# Editing a minibinder against a DUF2283 protein

The target is a DUF2283 domain-containing protein from Chloroflexota, possibly a single domain of it.

Target sequence: MNLKLERRVRTPGSEEIVLLDLDQHDAAGAPLSIGKLDVHYTDDGVFGTLLLWPDFAGQFSESTLRAFVEGYVINEITAPMGVSSDYNIECYRPDMDSYMLFNNMEDLEE

Starting binder: NEIFEEIIDILFIILRILQIIKFKLIKEYKKIKKKKDDDDDDDDDDDDDKKKKKIKKIIEIIMKIQHIIMSIINEVFKKYNIIEEIEN

Co-folded model of the target and the binder:
Amino acid sequence: MNLKLERRVRTPGSEEIVLLDLDQHDAAGAPLSIGKLDVHYTDDGVFGTLLLWPDFAGQFSESTLRAFVEGYVINEITAPMGVSSDYNIECYRPDMDSYMLFNNMEDLEE
Amino acid sequence: NEIFEEIIDILFIILRILQIIKFKLIKEYKKIKKKKDDDDDDDDDDDDDKKKKKIKKIIEIIMKIQHIIMSIINEVFKKYNIIEEIEN
């Protein structure tokens, strides 16, 4: 598994990013798209929604996905905003049984 | 083919809007907690408690709506795969 983010600029303050696995190829021979990351940049922080396509959910353990998000995704989307930006990334895996939240905010009290 | 992609894109936009609303509610919740720590006079204590409970309830509703939308995305993706298999 060799993951890469491919950026697309859609509007000021928003990006659409394709997740590619460089070790896999589609029918046309291009790197395989395994998911989509939608990013929105605001004065209040960086918002991300990561969705993995159903065919690839089984390739990611929770620990592997966490390492990828914390090690690569957060760094990639916060770099344009500079240091100490707040972020909130919601990650959805296929079958919707698995939801992961990555942020630097305090948990809600009960 | 393009219709299914447009539907998924629209549903993703809805998920983003809900995420942003949820994030703003979390920030509002933090402001209420922070203000309470700084304030010696707490005549607002009952009103602040009601606001915090309301924010938490709204966040829970938003998360339920997001779950429904993700379920719809999964069903749209399944239908797209079925149509593609028939054409091939």

Every structure and binding outcome here comes from computational prediction, and none was measured.

## N74A and F77Y

What happens when the binder's second helix takes N74A and F77Y?

Prediction: Affinity rises, and both edits carry forward. N74 only grazes the target's P54, whereas alanine rests against its P54 and P94; a small nonpolar group plausibly suits these proline rings. Y77 keeps phenylalanine's contacts with the target's W53 and P54. Neither edit can be credited alone.

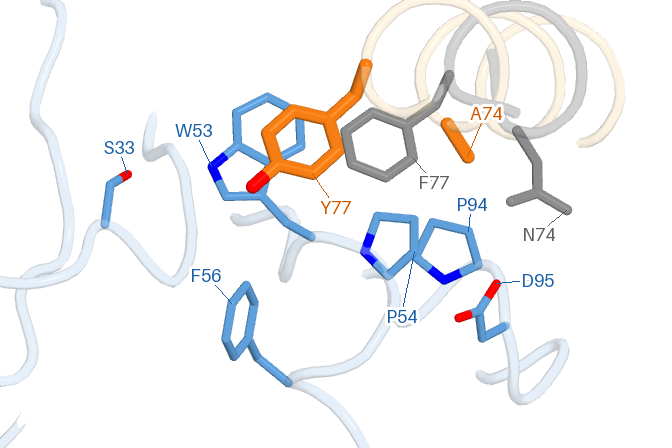
F77Y and N74A near the target's W53, P54 and P94, with old side chains gray, new ones orange and target residues blue. The close-ups each come from a single predicted structure, whose polar contacts are dashed; some don't hold up in repeat predictions, and the text doesn't count them.

## I26K

What does I26K, in the first helix, do to the best design so far?

Prediction: Affinity rises, so K26 stays. Isoleucine has no lasting contact with the target, and lysine merely brushes the target's L101. The contacts do not explain the gain.

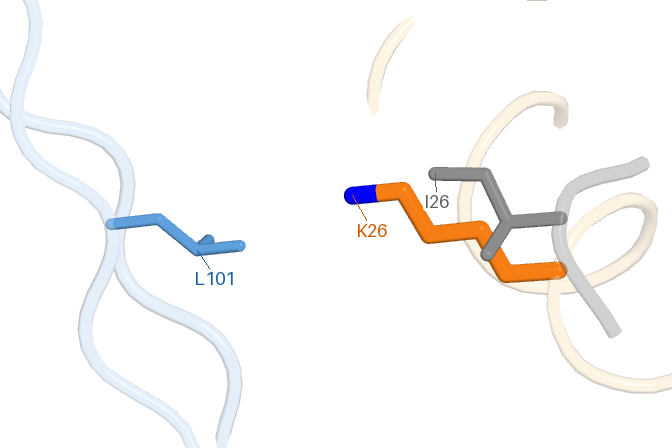
I26K beside the target's L101.

## Q19E

Can an acid stand in for an amide, with Q19E in the first helix?

Prediction: Affinity falls sharply, and the edit is dropped. Q19 lies against the target's F47 and E90 and hydrogen-bonds to the backbone of its G48 and N88. With glutamate, no reliable binding arrangement emerges. Losing the amide's hydrogen-bond donor while bringing negative charge near E90 is a likely cause.

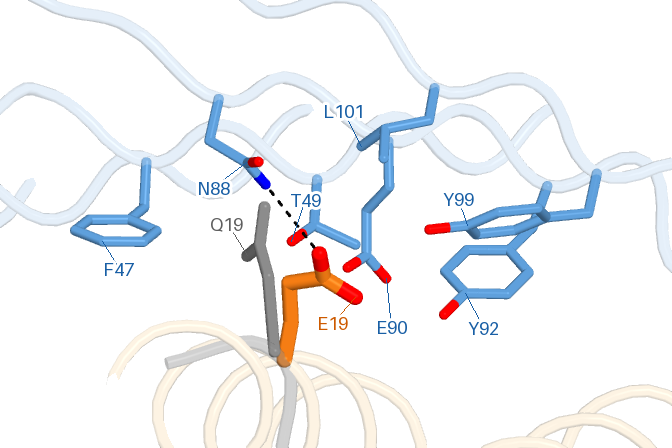
Q19E with the target's F47, N88 and E90.

## F12K and M70L

How does a variant fare with one edit in each helix, F12K and M70L?

Prediction: A large fall in affinity rules out the pair. F12 covers the target's K36, D38, T49 and L51. Lysine forms a salt bridge with D38 but sits near the positive K36 and gives up T49 and L51. At binder position 70, leucine keeps the target's Y92 and trades P94 for Y99. The whole binder shifts, so lost nonpolar packing is only one possible cause.

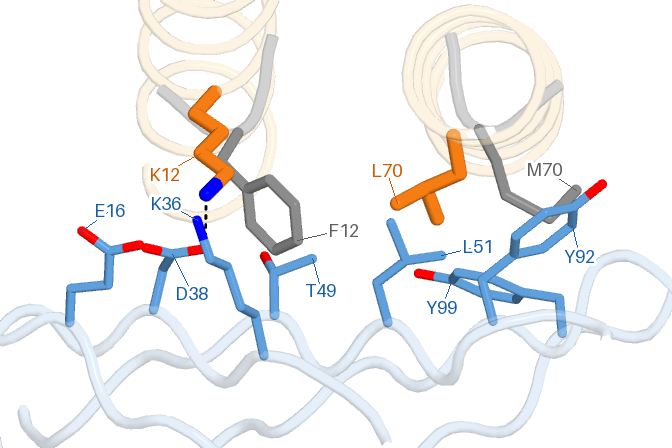
F12K and M70L with the target's K36, D38, L51 and Y92.

## F12D and K24R

What about F12D together with K24R, both in the first helix?

Prediction: Affinity falls steeply, and neither edit is kept. D12 pairs with the target's K36 but lies near its negative D38, and phenylalanine's packing is gone. R24 turns a faint contact with the target's D44 into a salt bridge. With unlike charges side by side on the target, either charge at binder position 12 probably meets repulsion.

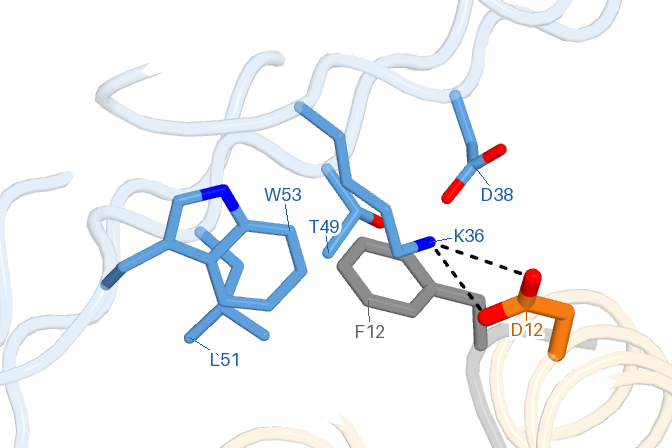
F12D with the target's K36, D38, T49 and L51.

## F12I and K27Y

And if the first helix takes F12I and K27Y?

Prediction: Affinity holds about level, leaving the best design so far in place. I12 reaches the same target residues as phenylalanine: K36, D38, T49 and L51. Y27 loses lysine's marginal contact with the target's D44. Position 12 appears to need nonpolar bulk, though not necessarily a ring.

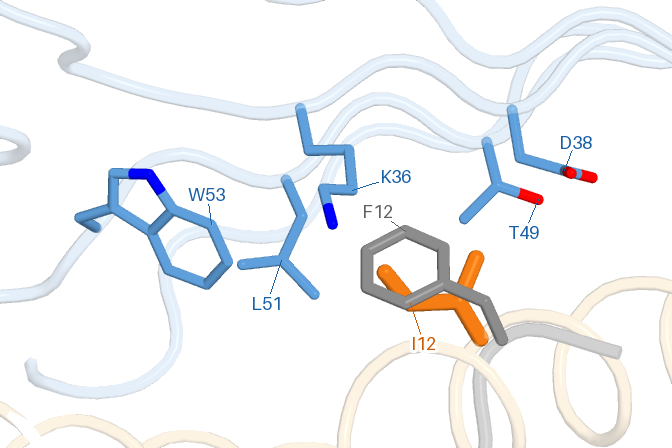
F12I with the target's K36, D38, T49 and L51.

## Q19W and Q66M

What follows from replacing a glutamine in each helix, with Q19W and Q66M?

Prediction: Affinity falls a long way, and the variant is discarded. No dependable pose remains. The edits remove both Q19's bonds to the target backbone and Q66's hydrogen bonds to the target's E90 and Y92. Tryptophan may be too bulky for the amide's site, but the two effects cannot be separated.

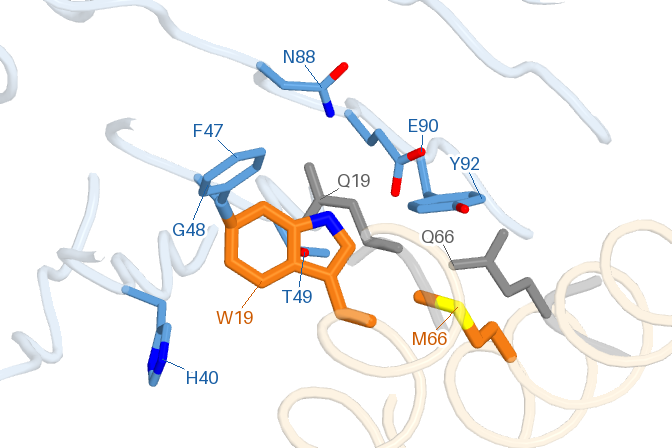
Q19W and Q66M with the target's F47, G48, E90 and Y92.

## K22Y and Y77M

Where do K22Y in the first helix and Y77M in the second lead?

Prediction: Affinity falls heavily, so both are set aside. Y22 gives up lysine's salt bridge to the target's E90 and finds no stable partner. M77 keeps the target's W53 but exchanges P54 for L51, and the binder moves. Either loss could contribute.

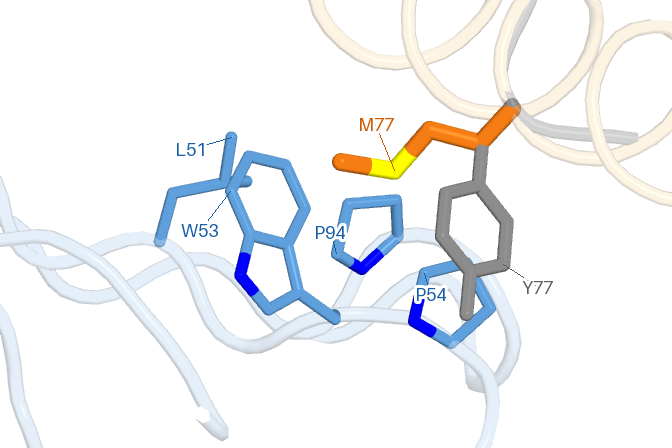
Y77M with the target's L51, W53 and P54, the old binder laid onto the new pose.

## R16Y and M70V

How does the binder respond to R16Y in the first helix and M70V in the second?

Prediction: Affinity rises, making this the best design so far. Y16 forfeits arginine's salt bridge to the target's D38, keeps H40 and adds F47. V70 retains methionine's contacts with the target's Y92 and P94 and adds L51, while the binder's H67 settles against Y92. Closer nonpolar packing may explain the pair's gain.

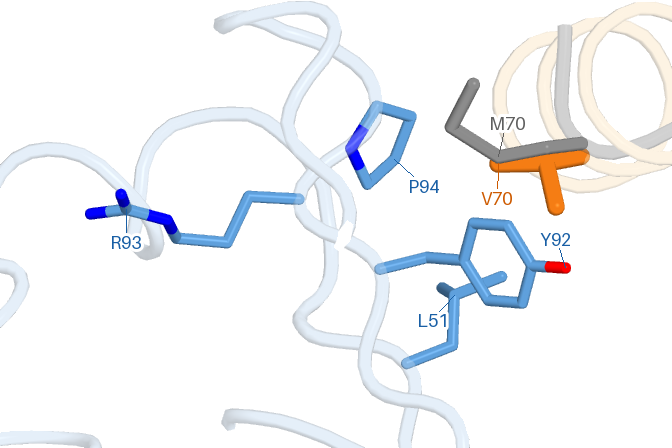
M70V with the target's L51, Y92 and P94.

## D45P and M63H

What do D45P and M63H change in the second helix?

Prediction: Affinity is essentially unchanged, and neither edit is adopted. Binder position 45 makes no regular target contact with either side chain. H63 lies against the target's Y99, as methionine does. A new salt bridge from the binder's K30 to the target's E106 brings no evident benefit.

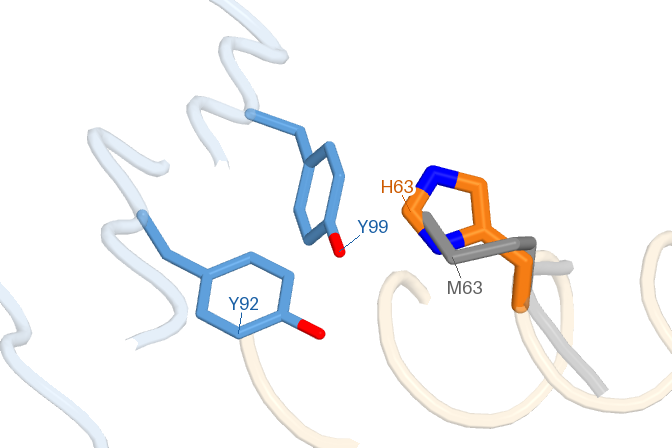
M63H with the target's Y92 and Y99.

## K33R and M63H

What if M63H comes with K33R in the first helix instead?

Prediction: Affinity again stays about the same, so nothing carries forward. Neither lysine nor arginine at binder position 33 engages the target consistently, and H63 still meets the target's Y99. That tyrosine seems to accept a ring or a flexible chain.

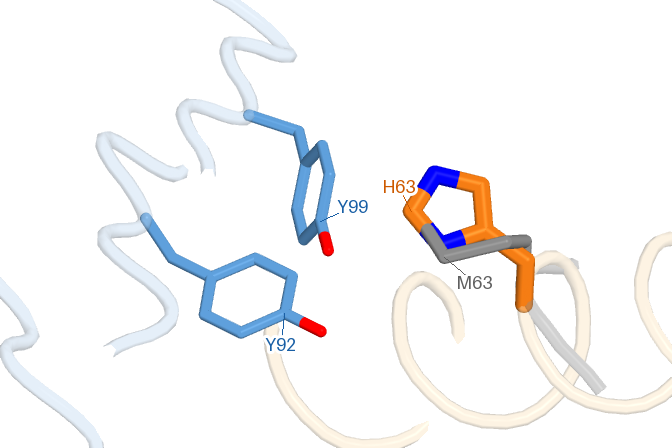
M63H beside the target's Y92 and Y99.

## Q19S and V70F

What comes of shrinking one side chain and enlarging another, with Q19S and V70F?

Prediction: Affinity falls, and the pair is rejected. S19 hydrogen-bonds to the target's E90 but loses glutamine's contact with F47 and its bond to the G48 backbone; serine is probably too short. F70 keeps the target's L51 and Y92 while trading P94 for T49, which may also matter.

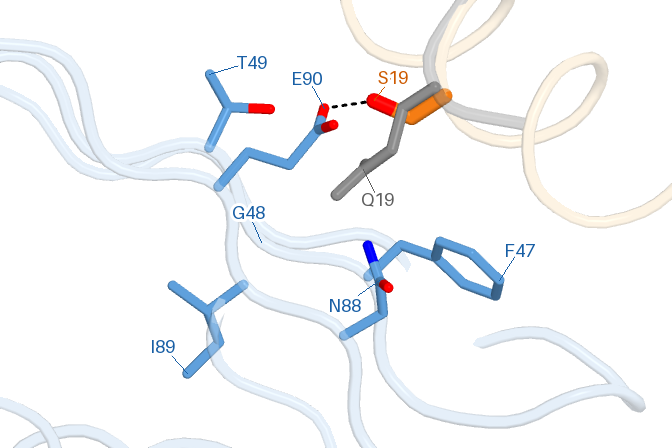
Q19S with the target's F47, G48 and E90.

## K22Y and Y77L

How does K22Y fare alongside Y77L?

Prediction: The fall in affinity is large, and both edits are dropped. Y22 only skims the target's E90, Y99 and L101, with no salt bridge. L77 keeps the target's W53 but loses P54. Both K22Y variants also alter binder position 77, so the lost salt bridge is a suspect rather than a proven cause.

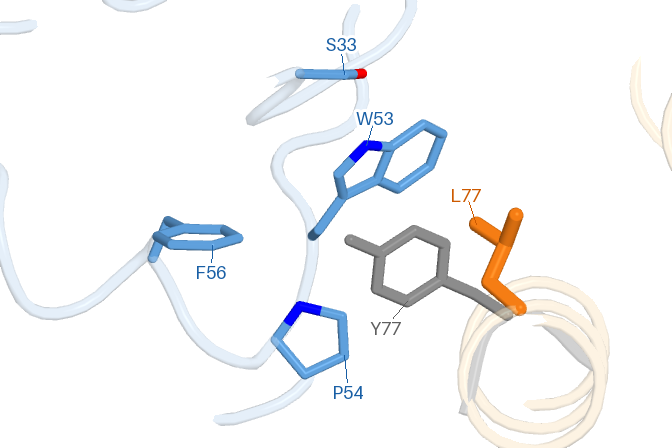
Y77L with the target's W53 and P54.

## A74F and Y77N

What happens when a ring moves along the second helix, through A74F and Y77N?

Prediction: Affinity barely moves, so A74 and Y77 remain. N77 keeps only the target's W53, while F74 adds the target's L51 and W53 to alanine's P54 and P94. The new ring may compensate for the old one. Tyrosine at 77 is evidently dispensable in this combination.

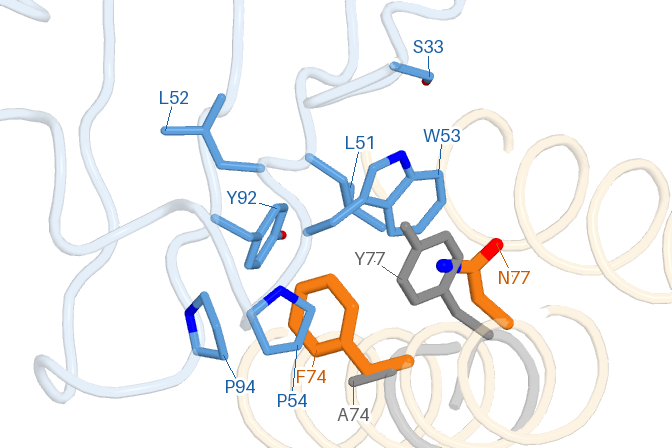
A74F and Y77N with the target's L51, W53, P54 and P94.

## K54I

What is the effect of K54I in the binder's second helix?

Prediction: Affinity is much the same, and lysine stays. Neither side chain maintains contact with the target, so the added nonpolar surface presumably has nothing to bind.

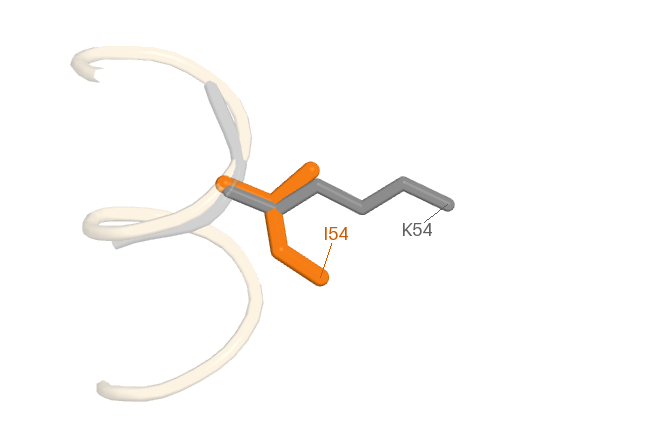
K54I, with no target residue close enough to be drawn.

## Y16R and A74V

Suppose Y16R restores arginine in the first helix while A74V changes the second: what then?

Prediction: There is little change in affinity, and the variant is not retained. R16 keeps the target's H40, loses F47, regains the D38 salt bridge and hydrogen-bonds to S14. V74 meets the same two target prolines as alanine. This hints that M70V drove the earlier gain with R16Y, although A74V prevents a clean comparison.

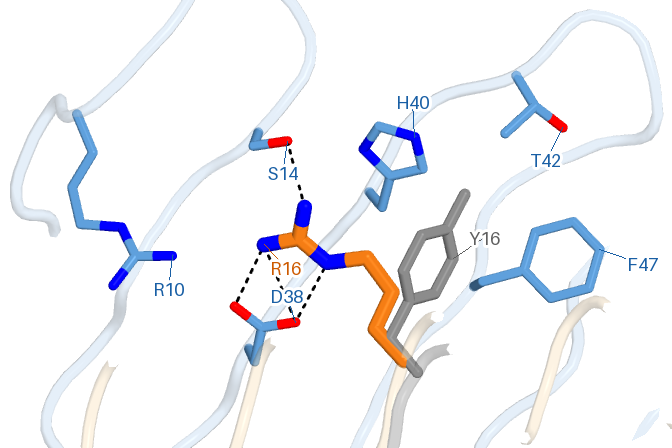
Y16R with the target's S14, D38, H40 and F47.

## I20Q and Q66V

How do I20Q in the first helix and Q66V in the second play out?

Prediction: Affinity stays roughly level, and the best design so far stands. Q20 loosens isoleucine's contact with the target's F47. V66 replaces hydrogen bonds to the target's E90 and Y92 with packing against Y92, and the binder's K27 gains a salt bridge to the target's D44. Q66's hydrogen bonds therefore seem replaceable.

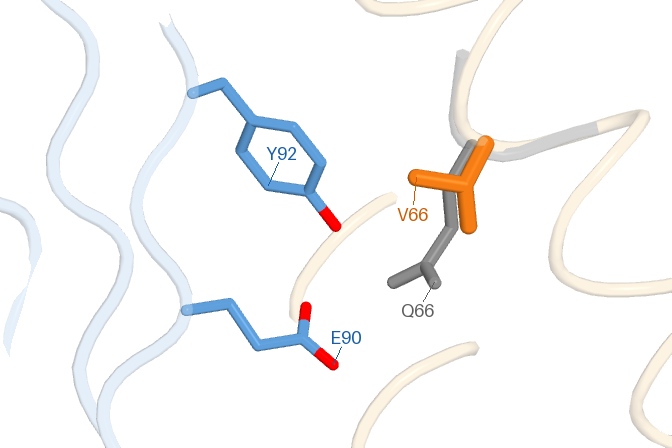
Q66V with the target's E90 and Y92.

## K24R and Q66F

What does K24R in the first helix do together with Q66F in the second?

Prediction: Affinity falls, so neither is kept. Binder position 24 has no persistent target contact before or after. Like valine, F66 trades the hydrogen bonds for packing on the target's Y92, and in both variants the binder's H67 loses that tyrosine. These contacts do not explain the difference; the ring's bulk might.

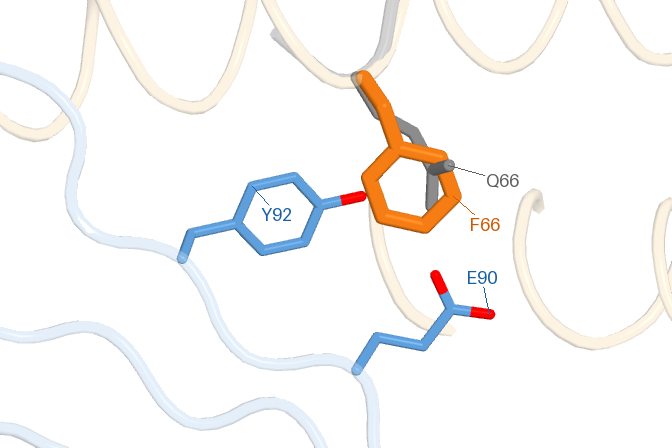
Q66F with the target's E90 and Y92.

## What this target wants from a binder

The best design overall carries R16Y, I26K, M70V, N74A and F77Y. Its predicted affinity is far above that of the starting binder, and its interface is modelled with confidence.

Final sequence: NEIFEEIIDILFIILYILQIIKFKLKKEYKKIKKKKDDDDDDDDDDDDDKKKKKIKKIIEIIMKIQHIIVSIIAEVYKKYNIIEEIEN

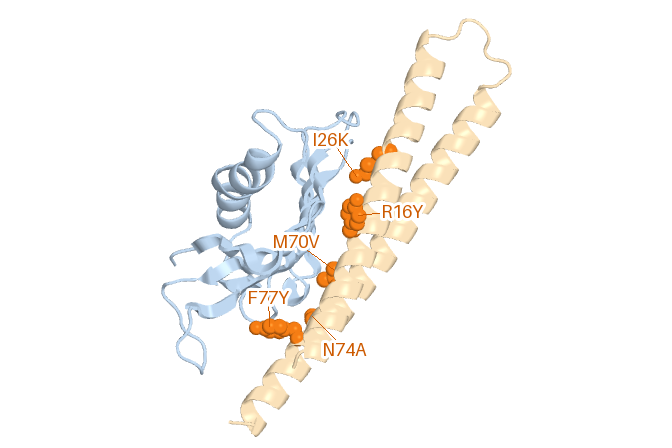
The final complex, with the target pale blue, the binder pale orange and side chains that differ from the start as orange spheres.

On the binder's first helix, the predictions favor phenylalanine or isoleucine at 12, covering the target's T49 and L51, and glutamine at 19, reaching the target backbone at G48. They favor keeping lysine at 22 opposite the target's E90, and lysine over isoleucine at 26. Position 16 accepts tyrosine or arginine against the target's H40.

On the second helix, they favor compact nonpolar residues at 70 and 74, against the target's L51, Y92, P54 and P94, with an aromatic ring at 77 or alternatively 74 to meet its W53 and P54. Position 66 accepts glutamine or valine beside the target's Y92.

The predictions argue against charge at binder position 12 and against replacing Q19, especially with an acid. They also disfavor K22Y combined with loss of the ring at 77, and perhaps large rings at 66 or 70. Most of these lessons come from paired edits, so the case for any single residue remains an inference.